Refining a nanobody against a Pseudomonas PrtN family protein

A glutamine near the C-terminus of the target, a Pseudomonas protein of the pyocin activator PrtN family, is the most distinctive residue of this site. It sits just beyond a helix, where both its side chain and its backbone can form hydrogen bonds.

Target sequence: MSETLDQLRQEWPTAHPTLAAVRERYFSHLGSDRALIRRINSGTIPLKFHRTGGTRQGTAFVYLRDLAEYLDSIQKQAA

Starting nanobody: QVQLVESGGGLVQAGGSLRLSCAVSGRTSSLLAMGWFRQAPGKEREFVAGINLIGGKTYVADSAKGRFTISRDNAKNSVYLQMDSLKPEDTALYYCAATTRLIQRWSDLESAADYWGQGTQVTVSS

Co-folded model of the target and the binder:
Amino acid sequence: MSETLDQLRQEWPTAHPTLAAVRERYFSHLGSDRALIRRINSGTIPLKFHRTGGTRQGTAFVYLRDLAEYLDSIQKQAA
Amino acid sequence: QVQLVESGGGLVQAGGSLRLSCAVSGRTSSLLAMGWFRQAPGKEREFVAGINLIGGKTYVADSAKGRFTISRDNAKNSVYLQMDSLKPEDTALYYCAATTRLIQRWSDLESAADYWGQGTQVTVSS
Repeated sequence: MSETLDQLRQEWPTAHPTLAAVRERYFSHLGSDRALIRRINSGTIPLKFHRTGGTRQGTAFVYLRDLAEYLDSIQKQAA
Repeated sequence: QVQLVESGGGLVQAGGSLRLSCAVSGRTSSLLAMGWFRQAPGKEREFVAGINLIGGKTYVADSAKGRFTISRDNAKNSVYLQMDSLKPEDTALYYCAATTRLIQRWSDLESAADYWGQGTQVTVSS
């Protein structure tokens, strides 16, 4: 966990990049932010995100600590 | 855009060791995972080991667990497969592969790989 988070902190200038920036970097196969949000909401991608001001109109963002937790949770199995 | 070149293969006696290298060139910052595959004549290509390039976490297939280690050197843009205690069954053409996609499971790497090397032959004699 700490090694992954340390690498993320070196890559990103903020502790909470926008969900759009996260999608472009790690989920570029998804064509839209809405596609990523759908998969997060369904549980297919267990990544937490938040919105500024806590409202539906706020900008979606992701804390690097939560991104690191997600990245550490995947690829534990071959199948 | 990205090129992968394997090296380090050769002929070795059973019980011996080899270190394979996969040199990565081009726009390497887009890569999220890399791995090694192998294919013996008449067999399906199989996953050997993988490395997550964000956190450096690794996974080694059961057939190679305890004997093979995957690692990386970011300064040299290279990924390595250290192969110890080699067996005749390890004889195969070894390929490195890389993906720009975030994969959930290592079984996804083969279909998700955007780039493949040409392969390096490993032959283990008895």

Every structure here is a model, and every verdict on binding is computed from the modelled interface rather than measured. Residues are numbered sequentially along each chain, without an antibody numbering scheme.

The glutamine is target Gln75, and the starting nanobody surrounds it with Asn52 of CDR2 and Ile103, Gln104 and Trp106 of CDR3. Nearby, binder Leu102 rests on a hydrophobic patch of target Tyr26, Phe27, Tyr70, Leu71 and Ile74. Each mutant is made from the best design so far and compared with it. All changes are in the nanobody.

The first mutant carries p.Lys57His in CDR2, and predicted affinity is essentially unchanged. Lysine lies against target Asp72, and histidine keeps that contact while adding a hydrogen bond. Meanwhile, CDR3 loses contacts with the target's tail, Gln77 to Ala79, which may cancel any gain. Lys57 stays.

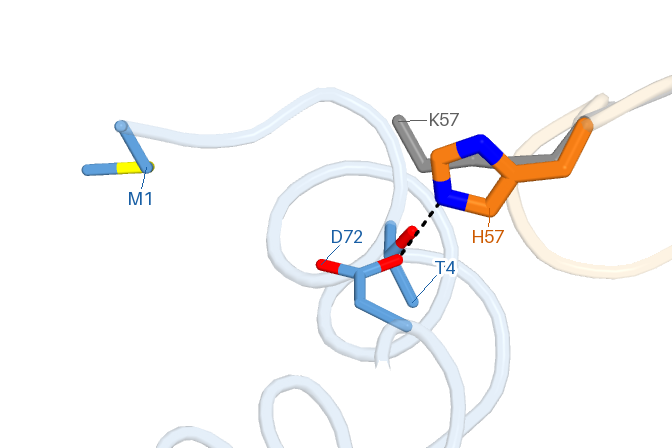
The site of p.Lys57His with target Met1, Thr4 and Asp72, showing the old side chain in gray, the new one in orange and target residues in blue. Throughout, dashed lines are the polar contacts of just the one model drawn; the text counts only contacts that most of the models share.

With p.Ser30Tyr, p.Gly56Ala, p.Arg101Trp and p.Ser107Thr together, predicted affinity decreases. Binder Ser30 and Gly56 only graze the target, whereas Arg101 leans on target His29 and Ser107 hydrogen bonds to the backbone of target Ala78. The mutant cannot be placed reliably, and no single change can be blamed. All are dropped.

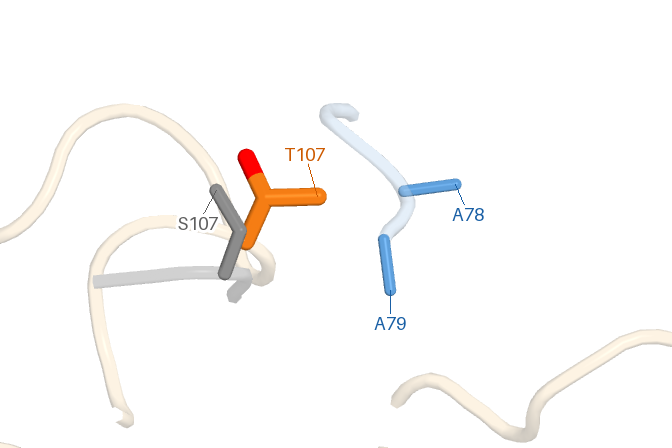
The p.Ser107Thr change beside target Ala78 and Ala79.

Next comes p.Ile54Phe in CDR2, and the modelled interaction gets weaker. Isoleucine fits against target Leu8 and Leu71, with its backbone hydrogen bonded to target Gln7. No dependable arrangement emerges for phenylalanine, whose rigid ring may be the wrong shape for this space between helices. Ile54 is kept.

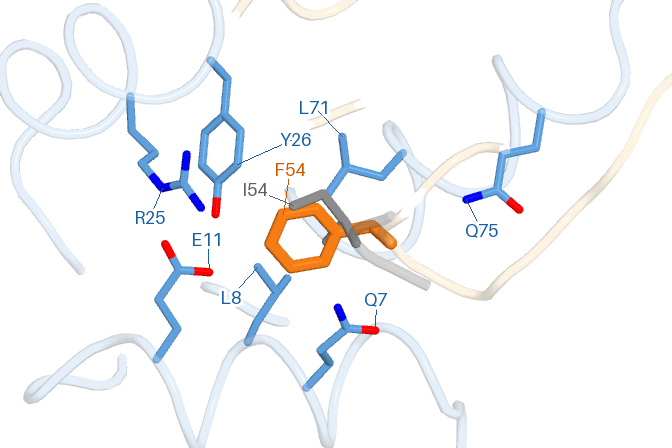
The p.Ile54Phe change among target Gln7, Leu8, Tyr26 and Leu71.

Predicted affinity falls with p.Leu32His in CDR1. Leucine gives the ring of target Tyr26 a nonpolar partner, and the more polar histidine plausibly suits it less well, although the mutant's position is too uncertain to confirm this. Leu32 remains.

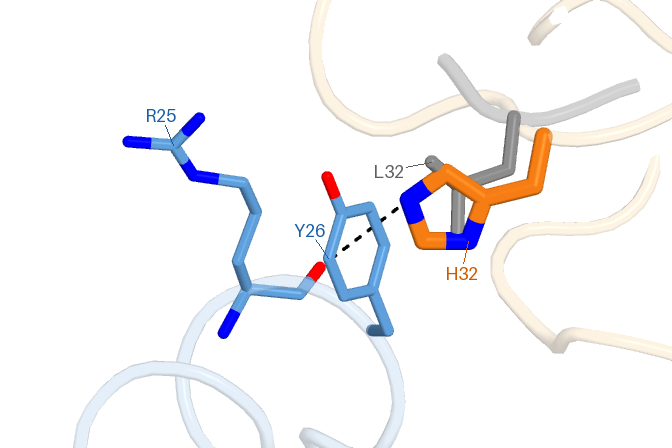
The p.Leu32His change next to target Arg25 and Tyr26.

The CDR3 change p.Trp106Gln leaves predicted affinity about level. Tryptophan covers target Gln75 and hydrogen bonds to the backbone of Gln75 and Gln77, while glutamine makes no lasting contact. Binder Ile54 and Lys57 pick up hydrogen bonds to Gln75, and some packing elsewhere is lost, so a rearrangement may be compensating. The design keeps Trp106.

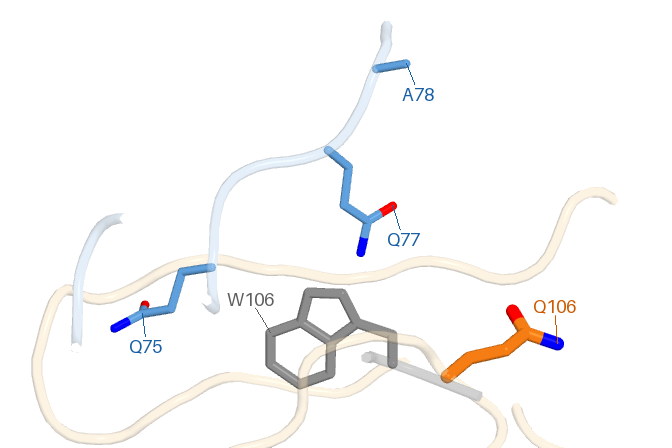
The p.Trp106Gln change with target Gln75, Gln77 and Ala78.

In CDR2, p.Tyr59Glu makes predicted affinity decrease. Tyrosine lies along target Lys76 and Ala78. Glutamate might seem a natural partner for that lysine, yet the mutant finds no convincing placement, which suggests that nonpolar surface is more useful here than negative charge. The change is discarded.

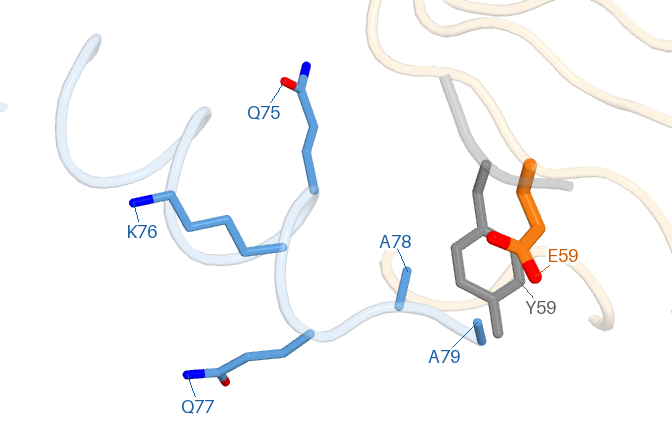
The p.Tyr59Glu change alongside the target's tail, Gln75 to Ala79.

A mutant combining p.Lys57Phe, p.Gln104Leu, p.Arg105Lys and p.Ala112Ser gives a weaker modelled interaction. Beforehand, binder Lys57 meets target Asp72, Gln104 hydrogen bonds to target Tyr70 and Gln75, Arg105 touches target Ala79, and Ala112 has no stable partner. The new contacts cannot be read with confidence, so the cause is unresolved. None of these changes is retained.

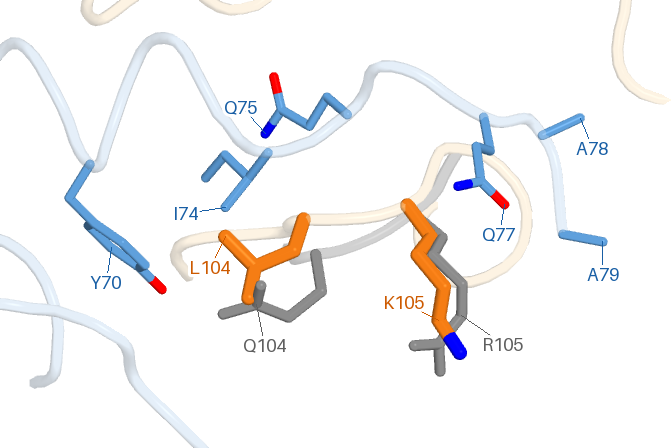
The p.Gln104Leu and p.Arg105Lys changes, laid onto the earlier design's pose, near target Tyr70, Ile74, Gln75 and Ala79.

With p.Gly55Tyr in CDR2, predicted affinity falls sharply. Glycine just brushes Glu3, Thr4 and Gln7 on the target's first helix. The tyrosine mutant has no reliable fit, and a likely reading is that the gap is too narrow for a large ring. Gly55 stays.

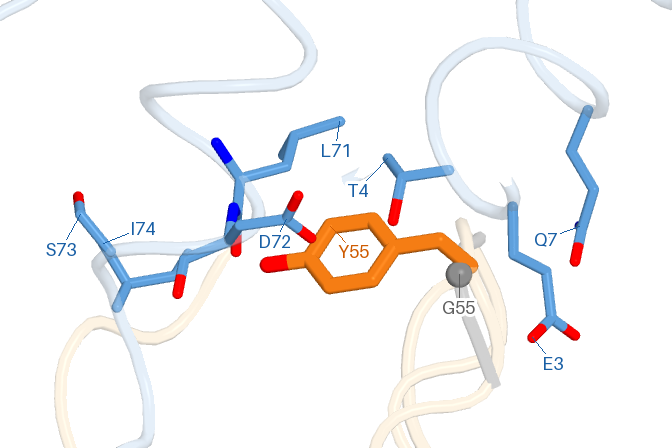
The p.Gly55Tyr change, overlaid on the earlier design's pose, with target Glu3, Thr4, Gln7 and Leu71.

Another CDR2 change, p.Leu53Lys, makes little difference to predicted affinity. Both side chains scarcely reach target Gln7, which probably explains the tolerance. Hydrogen bonds from binder Ser29 to target Arg25 and from binder Arg72 to target Gln7 disappear without evident cost. Leu53 is retained.

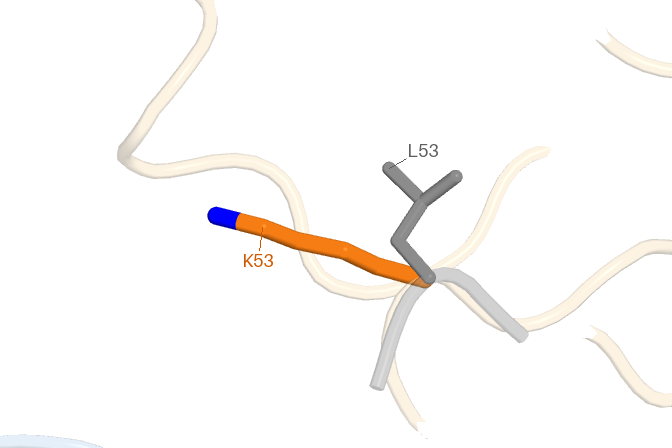
The p.Leu53Lys change, with no target residue close enough to be drawn.

The modelled interaction gets weaker with p.Ile54Val. Valine is one carbon smaller than isoleucine and may fall short of target Leu8 and Leu71, though the model offers no trustworthy placement. Since phenylalanine also fares worse, this position seems sensitive to both size and shape. Isoleucine stays.

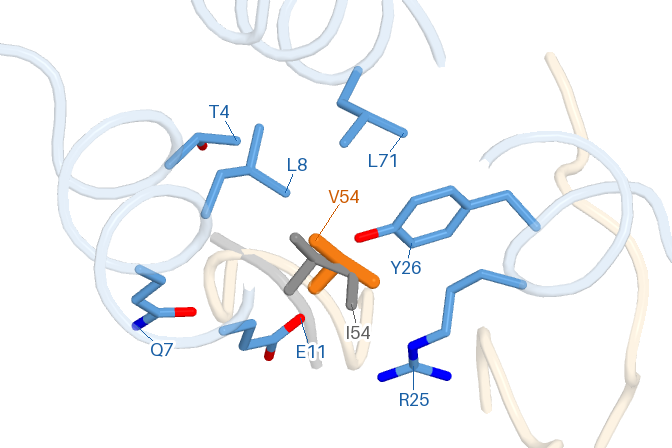
The p.Ile54Val change near target Gln7, Leu8, Tyr26 and Leu71.

With p.Gly55Thr, p.Arg101Phe, p.Leu102Val and p.Ala112Ser together, predicted affinity rises greatly. Binder Thr55 nestles against target Thr4 and Leu71, apparently filling the gap that glycine leaves. Phe101 touches target Phe27 as well as His29. Val102 gives up leucine's contacts with target Phe27 and Ile74 but gains a backbone hydrogen bond to Tyr26, while Ser112 stays clear of the interface.

Binder Gln104 also settles against target Tyr70 and Ile74, although Ile54 leaves target Leu8, and hydrogen bonds to target Gln7 and Gln77 lapse. This mutant alone cannot apportion the credit. All four changes are carried forward in the best design so far.

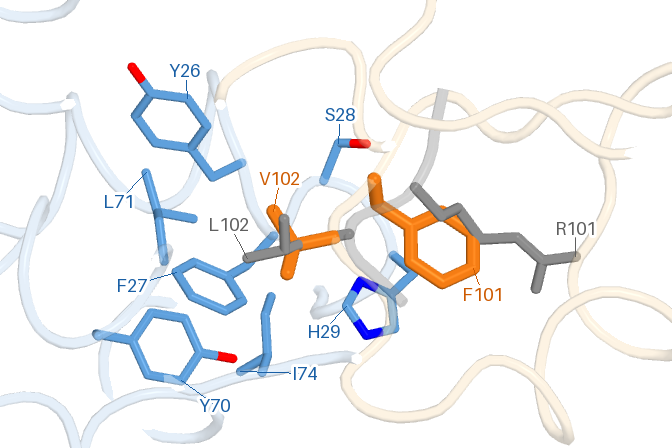
The p.Leu102Val and p.Arg101Phe changes with target Tyr26, Phe27, His29, Tyr70 and Leu71.

On this background, p.Trp106Asn makes predicted affinity decrease steeply. Tryptophan's packing and hydrogen bond at target Gln75 give way to a complex that cannot be modelled with confidence. Glutamine was tolerated here earlier, so either the shorter asparagine or the altered background could matter, and the contacts do not say which. Trp106 stays.

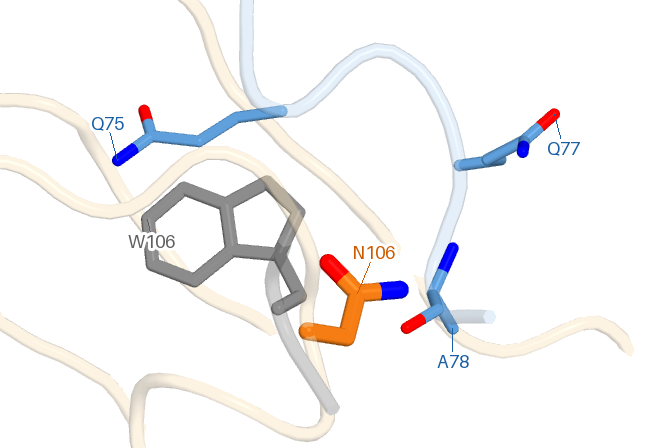
The p.Trp106Asn change, set onto the earlier design's pose, beside target Gln75, Gln77 and Ala78.

The modelled interaction becomes much weaker with p.Phe101Leu. Leucine still meets target His29 but no longer reaches Phe27, and binder Gln104 loses its contacts with target Thr44 and Ile74. Both side chains are hydrophobic, so the flat ring's ability to span Phe27 and His29 appears to be what counts. Phe101 is kept.

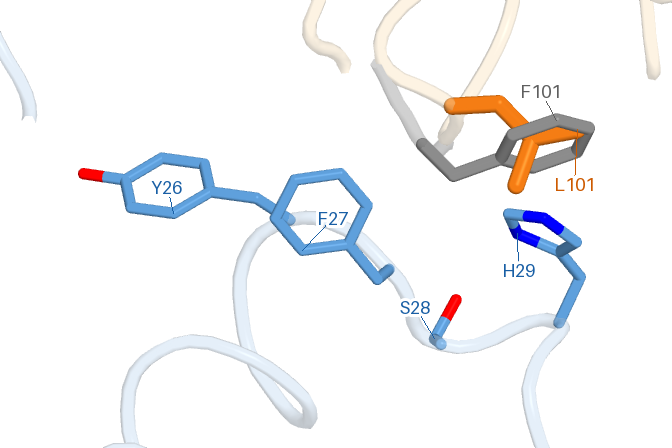
The p.Phe101Leu change facing target Tyr26 through His29.

Next is p.Gln104Pro in CDR3, and predicted affinity increases. Glutamine hydrogen bonds to target Thr44 and Tyr70 and lies against Tyr70 and Ile74, while proline keeps only the backbone hydrogen bond with target Gln75. The contacts therefore do not explain the gain, but proline may stiffen the loop in a suitable shape. Pro104 joins the best design so far.

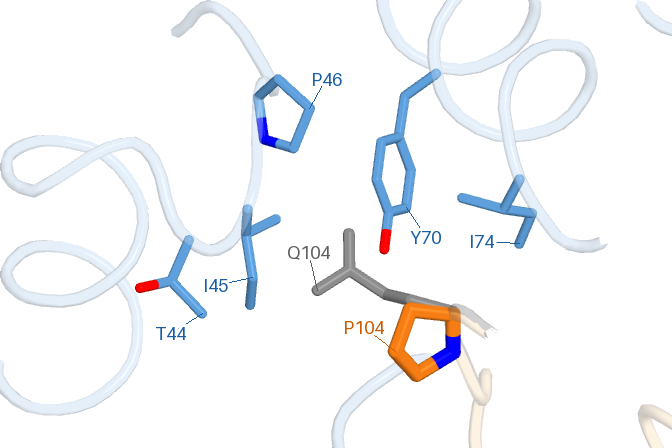
The p.Gln104Pro change near target Thr44, Pro46, Tyr70 and Ile74.

For p.Tyr59Ile, the modelled interaction gets stronger. In the current design, tyrosine rests on target Gln77 and Ala78 and hydrogen bonds to the Ala78 backbone. Isoleucine keeps the packing without that bond, and binder Phe101 is again seen against target Phe27. Given the result with glutamate, a compact nonpolar side chain seems to suit the tail. Ile59 is carried forward.

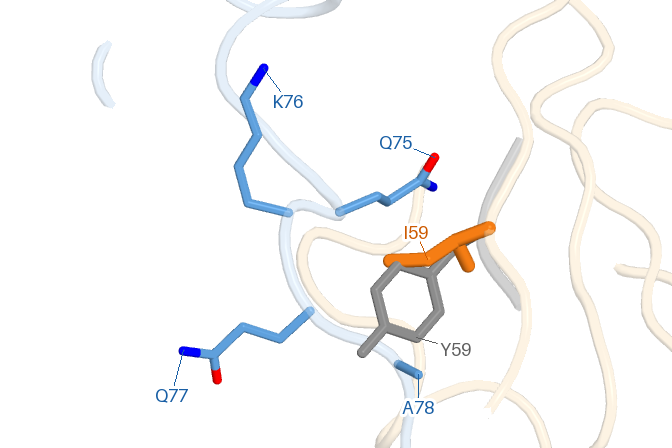
The p.Tyr59Ile change along target Gln75 to Ala78.

Combining p.Thr55Gly, p.Ile59Tyr, p.Phe101Arg and p.Pro104Leu causes a large fall in predicted affinity. This replaces the binder side chains facing target Thr4 and Leu71, Gln77 and Ala78, and Phe27 and His29, and it removes the loop's proline. No reliable complex results. The loss fits the earlier gains but cannot be assigned to one change, and the set is dropped.

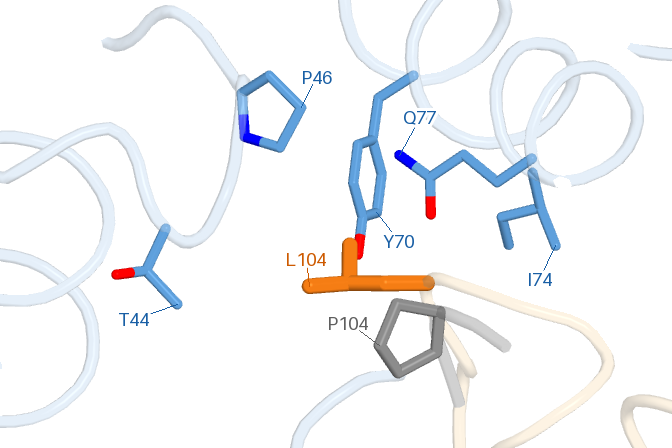
The p.Pro104Leu change with target Thr44, Tyr70, Ile74 and Gln77.

With p.Phe101Trp, predicted affinity decreases. Tryptophan contacts target Phe27 and His29 just as phenylalanine does. Binder Lys57 and Val102 gain contacts with target Asp72 and Phe27 respectively, while Trp106 leaves target Ala78. These shifts give no clear explanation, though the larger ring may fit less comfortably. Phe101 stays.

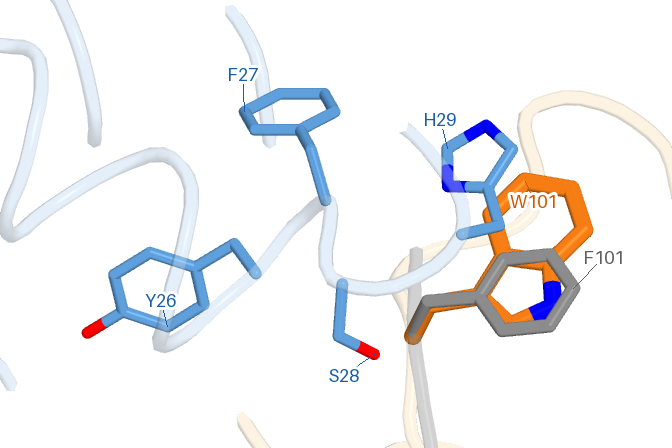
The p.Phe101Trp change beside target Tyr26, Phe27, Ser28 and His29.

The best design overall carries p.Gly55Thr, p.Tyr59Ile, p.Arg101Phe, p.Leu102Val, p.Gln104Pro and p.Ala112Ser. Its predicted affinity is far higher than that of the starting nanobody, and its interface is modelled with confidence.

Final nanobody: QVQLVESGGGLVQAGGSLRLSCAVSGRTSSLLAMGWFRQAPGKEREFVAGINLITGKTIVADSAKGRFTISRDNAKNSVYLQMDSLKPEDTALYYCAATTFVIPRWSDLESSADYWGQGTQVTVSS

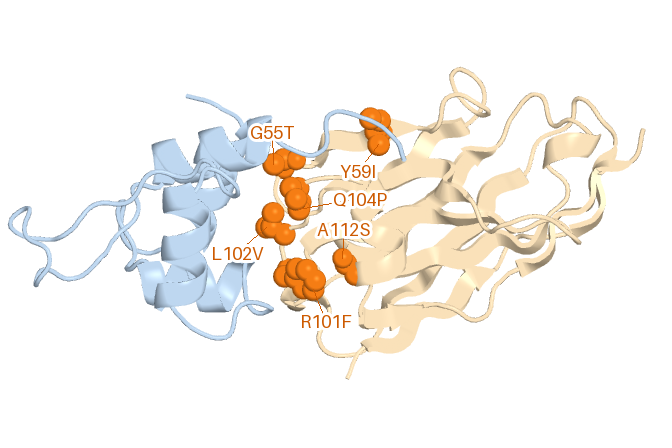
The whole final complex, with the target in pale blue, the binder in pale orange and side chains that differ from the start as orange spheres.

The predictions favor a binder that holds target Gln75 with hydrogen bonds, here from Asn52, Trp106 and the backbone of Ile103 and Pro104. Proline is preferred to glutamine at binder position 104. Over target Tyr26, Tyr70 and Leu71, they favor aliphatic side chains such as Leu32, Ile54 and Val102. Target Phe27 and His29 are best spanned by phenylalanine at 101, and the target's tail is best met by isoleucine at 59. Threonine at 55 fits beside target Thr4 and Leu71, although it and Val102 are never tested alone. Binder Lys57 ends in a salt bridge with target Asp72.

The same predictions argue against a bulky ring at binder position 54 or 55, valine at 54, histidine at 32, glutamate at 59, leucine or tryptophan at 101, and asparagine at 106. On this target, they tend to reward a closely fitting side chain more than an extra hydrogen bond.